The target, a DUF177 domain protein from Campylobacter: MKIRFDRLSAIPINFESSIDEVKFSGNIKKFSLNLAKCDGYLTGKLDHICDSCGADIVLNLNEELNLYLSDGIYKDKDDELSNTIEFYNGQIDTDEILISELEAYKSDYFYCDKCKILKGE

The starting design, a 68-residue minibinder: NKIIEKKEIKRRNKKGKIILLIILELKNGKEILVIITFDKKKMSKKEQLIYLKFIKLREKLEKKRKLQ

Modelled complex:
Amino acid sequence: MKIRFDRLSAIPINFESSIDEVKFSGNIKKFSLNLAKCDGYLTGKLDHICDSCGADIVLNLNEELNLYLSDGIYKDKDDELSNTIEFYNGQIDTDEILISELEAYKSDYFYCDKCKILKGE
Amino acid sequence: NKIIEKKEIKRRNKKGKIILLIILELKNGKEILVIITFDKKKMSKKEQLIYLKFIKLREKLEKKRKLQ
């Protein structure tokens, strides 16, 4: 779903995006002059590979997402920040948010049941 | 073999990762989405150079945004 930043108000707009068996849903509202707030949930099943042995696995997603959407450059405070997305074309795309969240999630380590036992997880 | 032009970018910052979503337009009008993920604490020299190019593009896009 594509949303113009200049059309946002304090009234939340509901959205839903999906890719394969993953759903991302929630709302977006204006937060300040150059910021919107996105609050939602990432749910479903994501195909992945065990980071130890390479076996096929399925990750079950049930994640709450709370992030800022910045119309232009967002000034981080001392690298403490932050759950943010910058865009520079005046447009929020919830499908791109979903894609970036999946990439962030997959950047951690995941193991199949056999390898979890060997690693004591 | 000749890509070019137009770049829309978005930067996602989460859990010490930087994720760039870059839209490239090919000469035939087709768009490609390129996704690049960096570990903020462990960037190789090559990754640092790519990120510096992104920073320059980001500044150019911000300047253009402000003029509109």

The site centred on a short target strand, Ile85 to Phe87, the loops around it, and a helix bearing Glu96, Ser100, Glu101 and Glu103. The binder's first strand paired with the target backbone at Thr84 and Glu86, its second and third strands lay against the target helix, and its own helix reached target Ile73 and Tyr88. Below, every residue numbered above 68 is the target's, and the rest are the binder's. All structures and binding effects here were computed, not measured.

Trial 1 put p.Asn13His and p.Arg65Lys into the starting design, and the way I see it, they were a large predicted loss for binding. Asn13, on the first strand, had paired with the backbone of target Thr84, while Arg65, on the helix, had formed a salt bridge with Asp71 and rested against Tyr88. The variant could not be placed reliably, so neither mutation could be singled out.

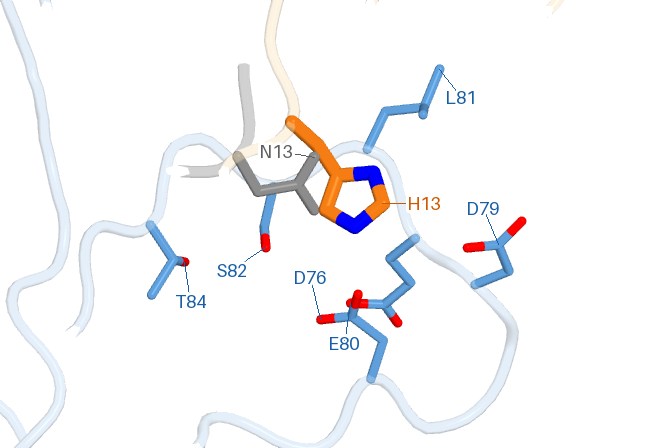
The p.Asn13His site, with the old side chain gray, the new one orange, and target residues including Leu81, Ser82 and Thr84 blue. Dashes in these pictures mark polar contacts in a single prediction; only those that persist from model to model count as bonds in the text.

Once p.Ile9Leu, p.Asn13Glu and p.Leu61His were introduced in trial 2, the modelled interaction weakened sharply. Ile9 on the first strand and Leu61 on the helix had both leaned on target Tyr88. Changing them together may have spoiled the fit around that ring, but there was no trustworthy pose to check.

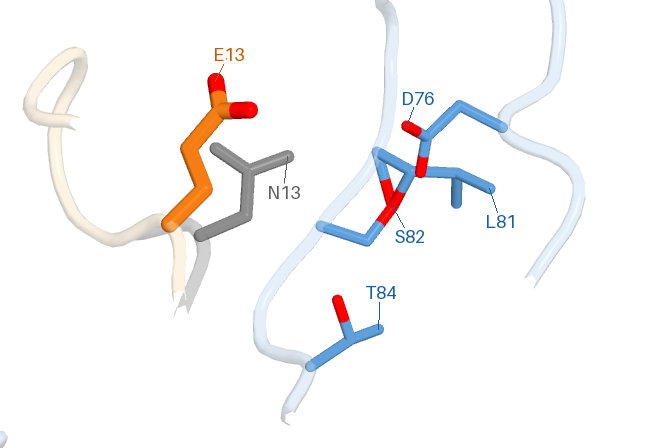
Here p.Asn13Glu is laid onto the earlier pose, near target Asp76, Leu81, Ser82 and Thr84.

What happened to predicted binding with p.Ile9Pro and p.Arg11Ala, in trial 3, was that it went down steeply. Alanine gave up the salt bridges from Arg11 to target Asp76 and Glu86, while proline constrained the same strand beside Tyr88. The combination may have unsettled strand pairing, though no dependable complex emerged.

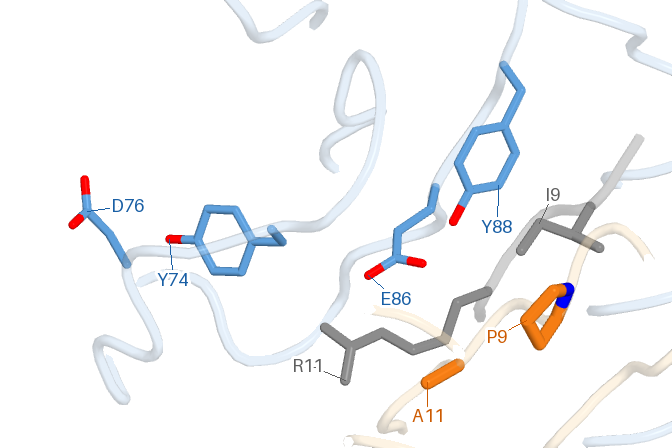
Mutations p.Arg11Ala and p.Ile9Pro, with target Tyr74, Asp76, Glu86 and Tyr88.

In trial 4, p.Leu21Asn was predicted to render the binder less potent than the running best, still the starting design. Leu21, on the second strand, had lain against Glu96 and Ser100 of the target helix. The variant's pose was uncertain, leaving no contacts to explain why the polar amide did worse here.

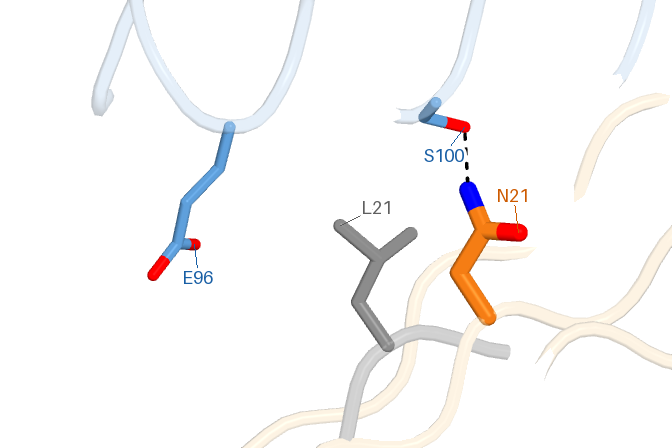
The p.Leu21Asn site, facing target Glu96 and Ser100.

As I read trial 5, p.Glu8Gly with p.Asn13Glu was a loss for computed binding. Gly8 gave up a hydrogen bond to target Asn89, and Glu13 merely grazed Ser82 where Asn13 had paired with Thr84. Arg11 also lost its backbone pairing with Glu86. That suggested a loosened first strand, which a new salt bridge from Lys15 to Asp108 did not offset.

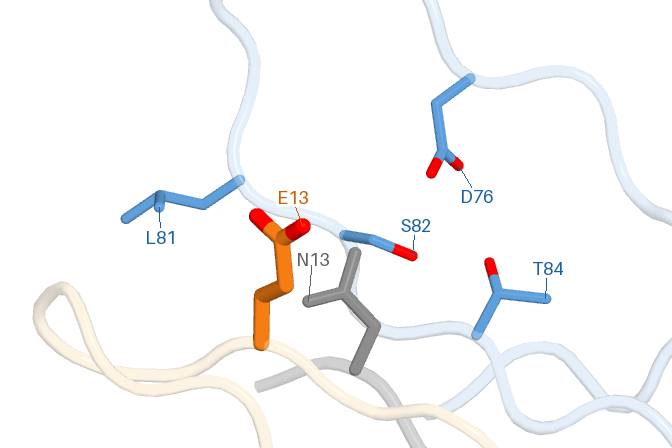
A view of p.Asn13Glu among target Asp76, Leu81, Ser82 and Thr84.

Once trial 6 brought in p.Ile9Pro and p.Leu61Val, the predicted interaction persisted about unaltered, and the starting design stayed. The shorter Val61 hardly reached target Tyr88, but Pro9 made a backbone hydrogen bond to that residue, perhaps compensating. Proline was therefore tolerable at position 9, at least in this combination.

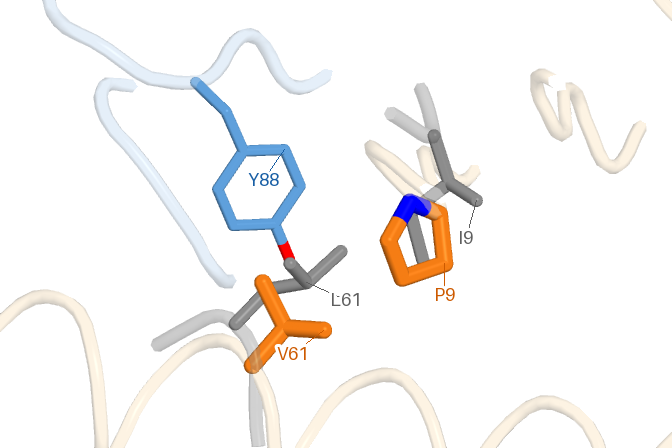
Mutations p.Ile9Pro and p.Leu61Val around target Tyr88.

What happened with p.Ile9His and p.Arg12Trp in trial 7 was that modelled binding went down. Arg12 had hydrogen-bonded to target Asn83, lain on Ile85 and formed a salt bridge with Glu101. Trp12 only brushed the target loops, and the pose shifted, carrying His9 over to Ile85 and Ser100. A rigid, neutral ring was probably a poor substitute for arginine's reach and charge, though His9 may have contributed.

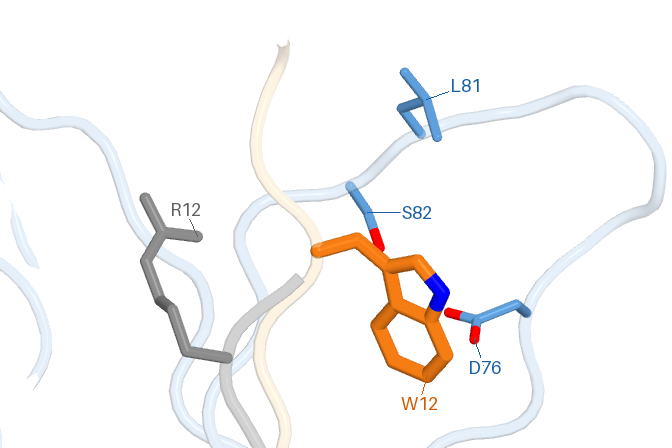
The p.Arg12Trp site near target Asp76, Leu81 and Ser82, with the old binder laid onto the new pose.

Trial 8's p.Thr37Val and p.Leu61Tyr were predicted to make the binder more potent, and this variant became the running best. On the third strand, Val37 settled against target Glu103, which threonine had scarcely touched, while Tyr61 kept the contact with Tyr88. Swapping a hydroxyl for a methyl may have suited the glutamate's aliphatic stem, and an aromatic neighbour may have suited Tyr88, but the effects were not separated. Lys17 also gained a salt bridge to Asp108.

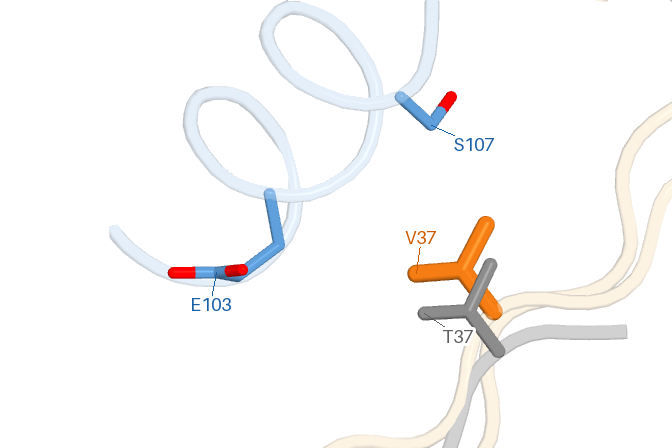
A view of p.Thr37Val beside target Glu103 and Ser107.

The way I see it, p.Glu8Gln and p.Ile23Asn in trial 9 were a non-event for predicted binding, and neither was kept. Gln8 added a hydrogen bond to target Asn89, and Asn23, on the second strand, added one to Glu96. Such bonds may only have repaid the cost of taking polar groups out of water.

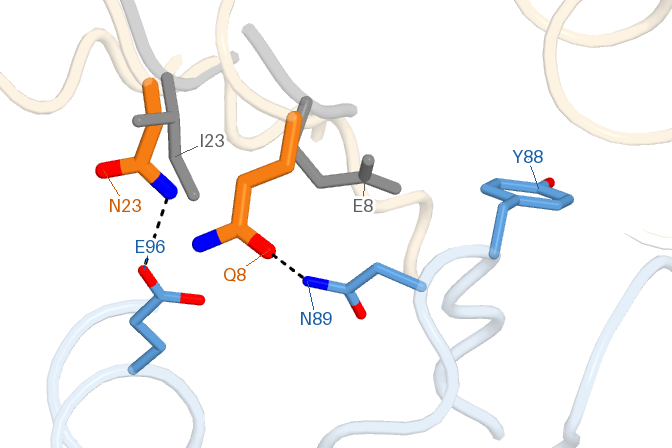
Mutations p.Glu8Gln and p.Ile23Asn, with target Tyr88, Asn89 and Glu96.

Once p.Leu21Asn was introduced into the running best in trial 10, the computed interaction weakened. Asn21 replaced leucine's packing against target Glu96 and Ser100 with hydrogen bonds to the same residues. Meanwhile, Asn13 lost its backbone pairing with Thr84 and Ile9 left Tyr88, so part of the cost may have fallen on the neighbouring strand.

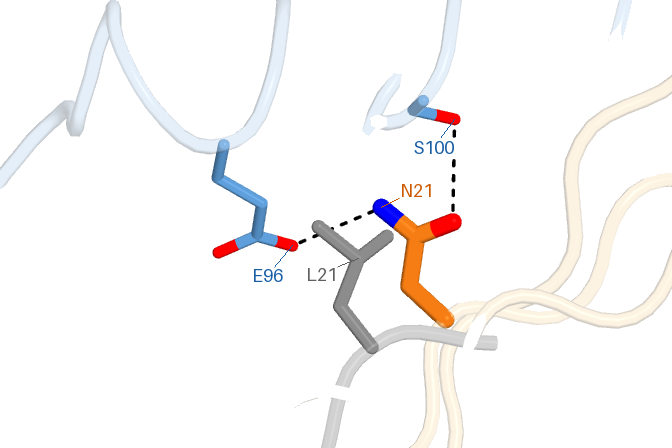
A close-up of p.Leu21Asn with target Glu96 and Ser100.

What p.Arg11Glu and p.Arg58Tyr did to predicted binding in trial 11 was send it far down. Both arginines, one on the first strand and one on the helix, had formed salt bridges with target Glu86. Removing both and placing an acid nearby plausibly turned attraction into repulsion, although no reliable pose showed it.

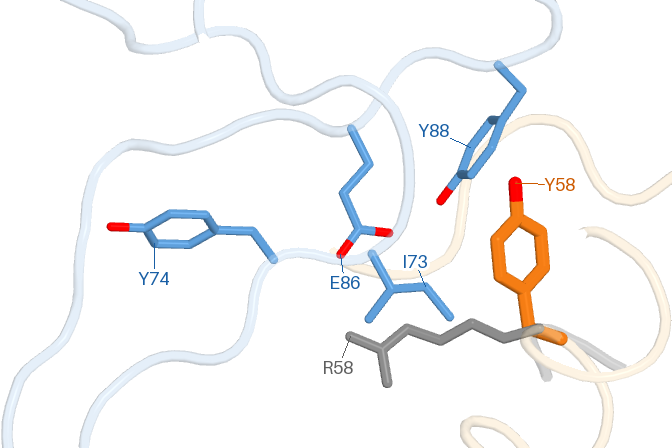
The p.Arg58Tyr site, with target Ile73, Tyr74, Glu86 and Tyr88.

In trial 12, p.Glu8Val, p.Ile23His and p.Glu62Thr were predicted to leave the binder far less potent than the running best. Glu62 had reached from the helix to hydrogen-bond with the backbone of target Ile73, which the shorter threonine only skimmed. Val8 met Tyr88 and His23 hydrogen-bonded to Glu96, but the binder shifted, losing the Lys10 salt bridge to Glu96 and the Arg11 backbone pairing with Glu86. Any of the mutations could have driven that move.

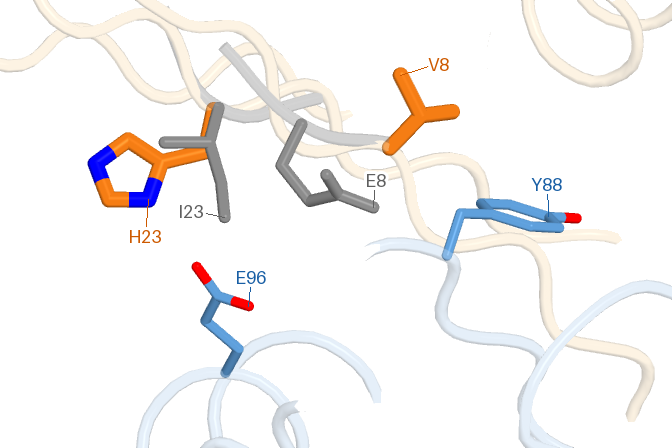
Mutations p.Glu8Val and p.Ile23His near target Tyr88 and Glu96, with the old binder laid onto the new pose.

To my eye, trial 13's p.Ile19Lys, p.Leu21Phe and p.Tyr61Glu were a heavy loss for modelled binding. Ile19 had sat on target Ala104, Leu21 on Glu96 and Ser100, and Tyr61 on Tyr88. Adding charge and bulk at these packing positions probably spoiled the fit, but the variant had no credible placement to inspect.

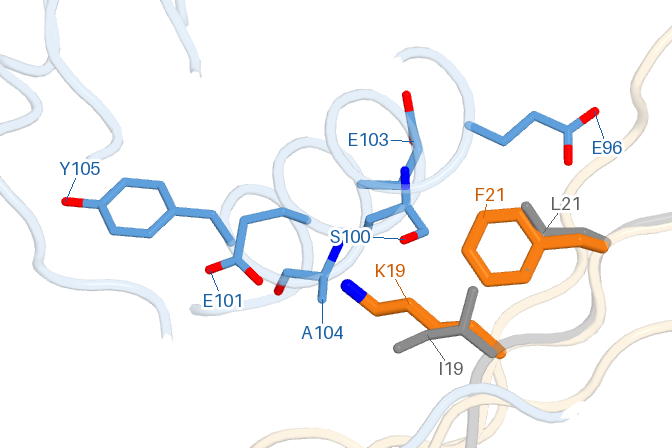
Here p.Ile19Lys and p.Leu21Phe are laid onto the earlier pose, by target Glu96, Ser100, Glu103 and Ala104.

Once p.Arg11Gln was introduced in trial 14, the predicted interaction strengthened, and the mutation was carried forward. Gln11 gave up the salt bridge to target Glu86 but kept the backbone pairing, while Ile9 gained a backbone hydrogen bond to Tyr88 and Lys10 settled against Glu86 and Tyr88. The charge at position 11 was thus dispensable with Arg58 present, and a smaller side chain may have let the strand seat better.

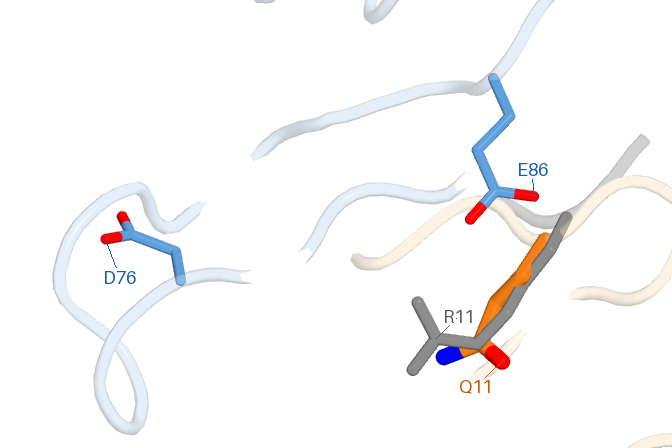
The p.Arg11Gln site beside target Asp76 and Glu86.

What happened to computed binding with p.Gln11Ala, p.Asn13Glu and p.Leu21Asn, in trial 15, was that it went up, and all three joined the running best. Ala11 and Glu13 both lay against target Leu81, and the backbone pairing at position 13 moved from Thr84 to Ser82 and Asn83. Asn21 again hydrogen-bonded to Glu96 and Ser100. Each new residue had appeared in a losing variant, Asn21 twice on its own, so I infer that their value depended on context, perhaps on this rearranged pairing.

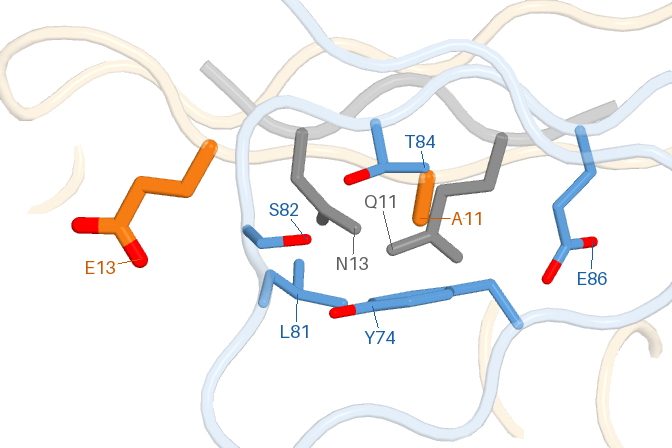
Mutations p.Asn13Glu and p.Gln11Ala, with target Tyr74, Leu81, Ser82, Thr84 and Glu86.

Trial 16's p.Glu13Arg and p.Arg58Glu were predicted to render the binder far less potent. Glu13 had fitted along the target's Leu81 loop, and Arg58 had supplied the remaining salt bridge to Glu86. An acid at position 58 could have repelled Glu86, but with two charges reversed and no convincing pose, the blame stayed unassigned.

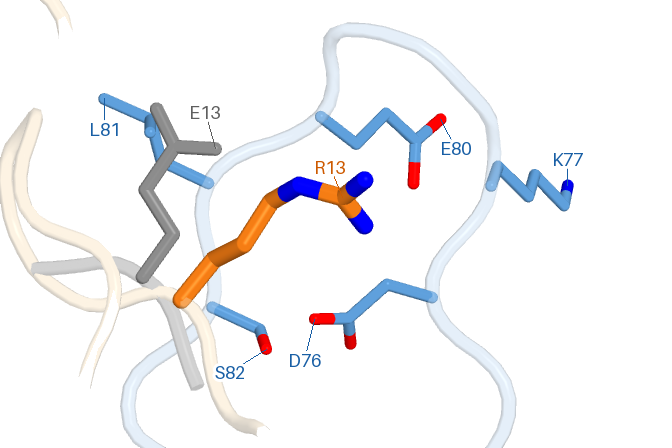
A view of p.Glu13Arg near target Asp76, Lys77, Glu80, Leu81 and Ser82.

The way I see it, p.Lys42His and p.Tyr51Phe in trial 17 were a gain for predicted binding, and both were kept. Position 42, in a loop, had no lasting target contact before or after. On the helix, Phe51 nestled against target Leu81, which tyrosine had only grazed. Dropping the hydroxyl beside a nonpolar leucine seemed the likelier cause, though it was not tested alone.

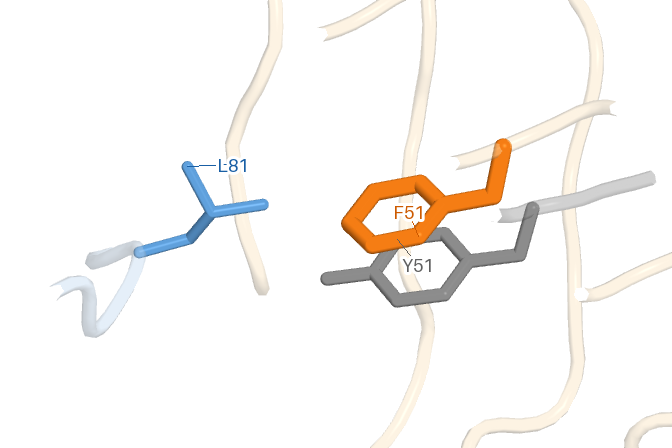
The p.Tyr51Phe site beside target Leu81.

Once p.Glu13Lys and p.Glu59Asp were introduced in trial 18, the modelled interaction weakened. Lys13 kept the Leu81 contact and the backbone pairing, and added a salt bridge to target Glu80. On the helix, however, the shorter Asp59 lost the salt bridge to Lys75, and Ile9 and Ala11 lost backbone hydrogen bonds to Tyr88 and Glu86. Those losses apparently outweighed the new charge pair.

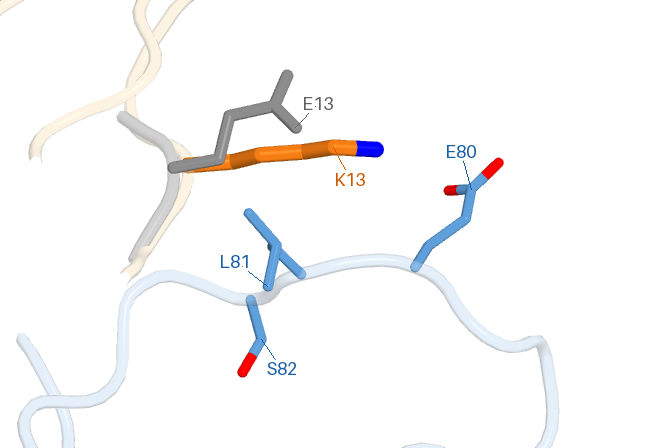
A close-up of p.Glu13Lys with target Glu80, Leu81 and Ser82.

The overall best was the trial 17 design, predicted to bind far better than the start. It carried p.Arg11Ala, p.Asn13Glu, p.Leu21Asn, p.Thr37Val, p.Lys42His, p.Tyr51Phe and p.Leu61Tyr.

Its sequence: NKIIEKKEIKAREKKGKIILNIILELKNGKEILVIIVFDKKHMSKKEQLIFLKFIKLREKYEKKRKLQ

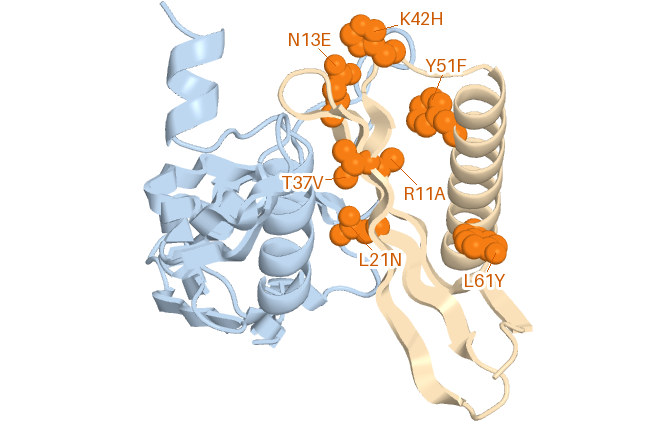
The whole final complex, with the target pale blue, the binder pale orange, and side chains that differ from the start as orange spheres.

Against this target, the predictions favored a first strand whose backbone, at positions 9, 11 and 13, hydrogen-bonded along the target from Ser82 to Tyr88. Around it they favored long basic side chains facing the target's acids: Lys10 to Glu96, Arg12 and Lys14 to Glu101, Lys17 to Asp108, and Arg58 to Glu86. Glutamates at 59 and 62 had the reach for target Lys75 and the Ile73 backbone. Aliphatic residues at 19, 33, 35 and 37 covered the target helix, while a small neutral residue at 11, Glu13 and Phe51 gathered around Leu81. Glu13 and Asn21 were favored only alongside each other and Ala11, so I would transfer those as a set.

The predictions disfavored variants that replaced Arg12 or Arg58, shortened the side chains at 59 or 62, or charged positions 19 and 61, though all of those changes came with other mutations. They also argued against adding a side-chain hydrogen bond or salt bridge at the expense of the first strand's backbone bonds.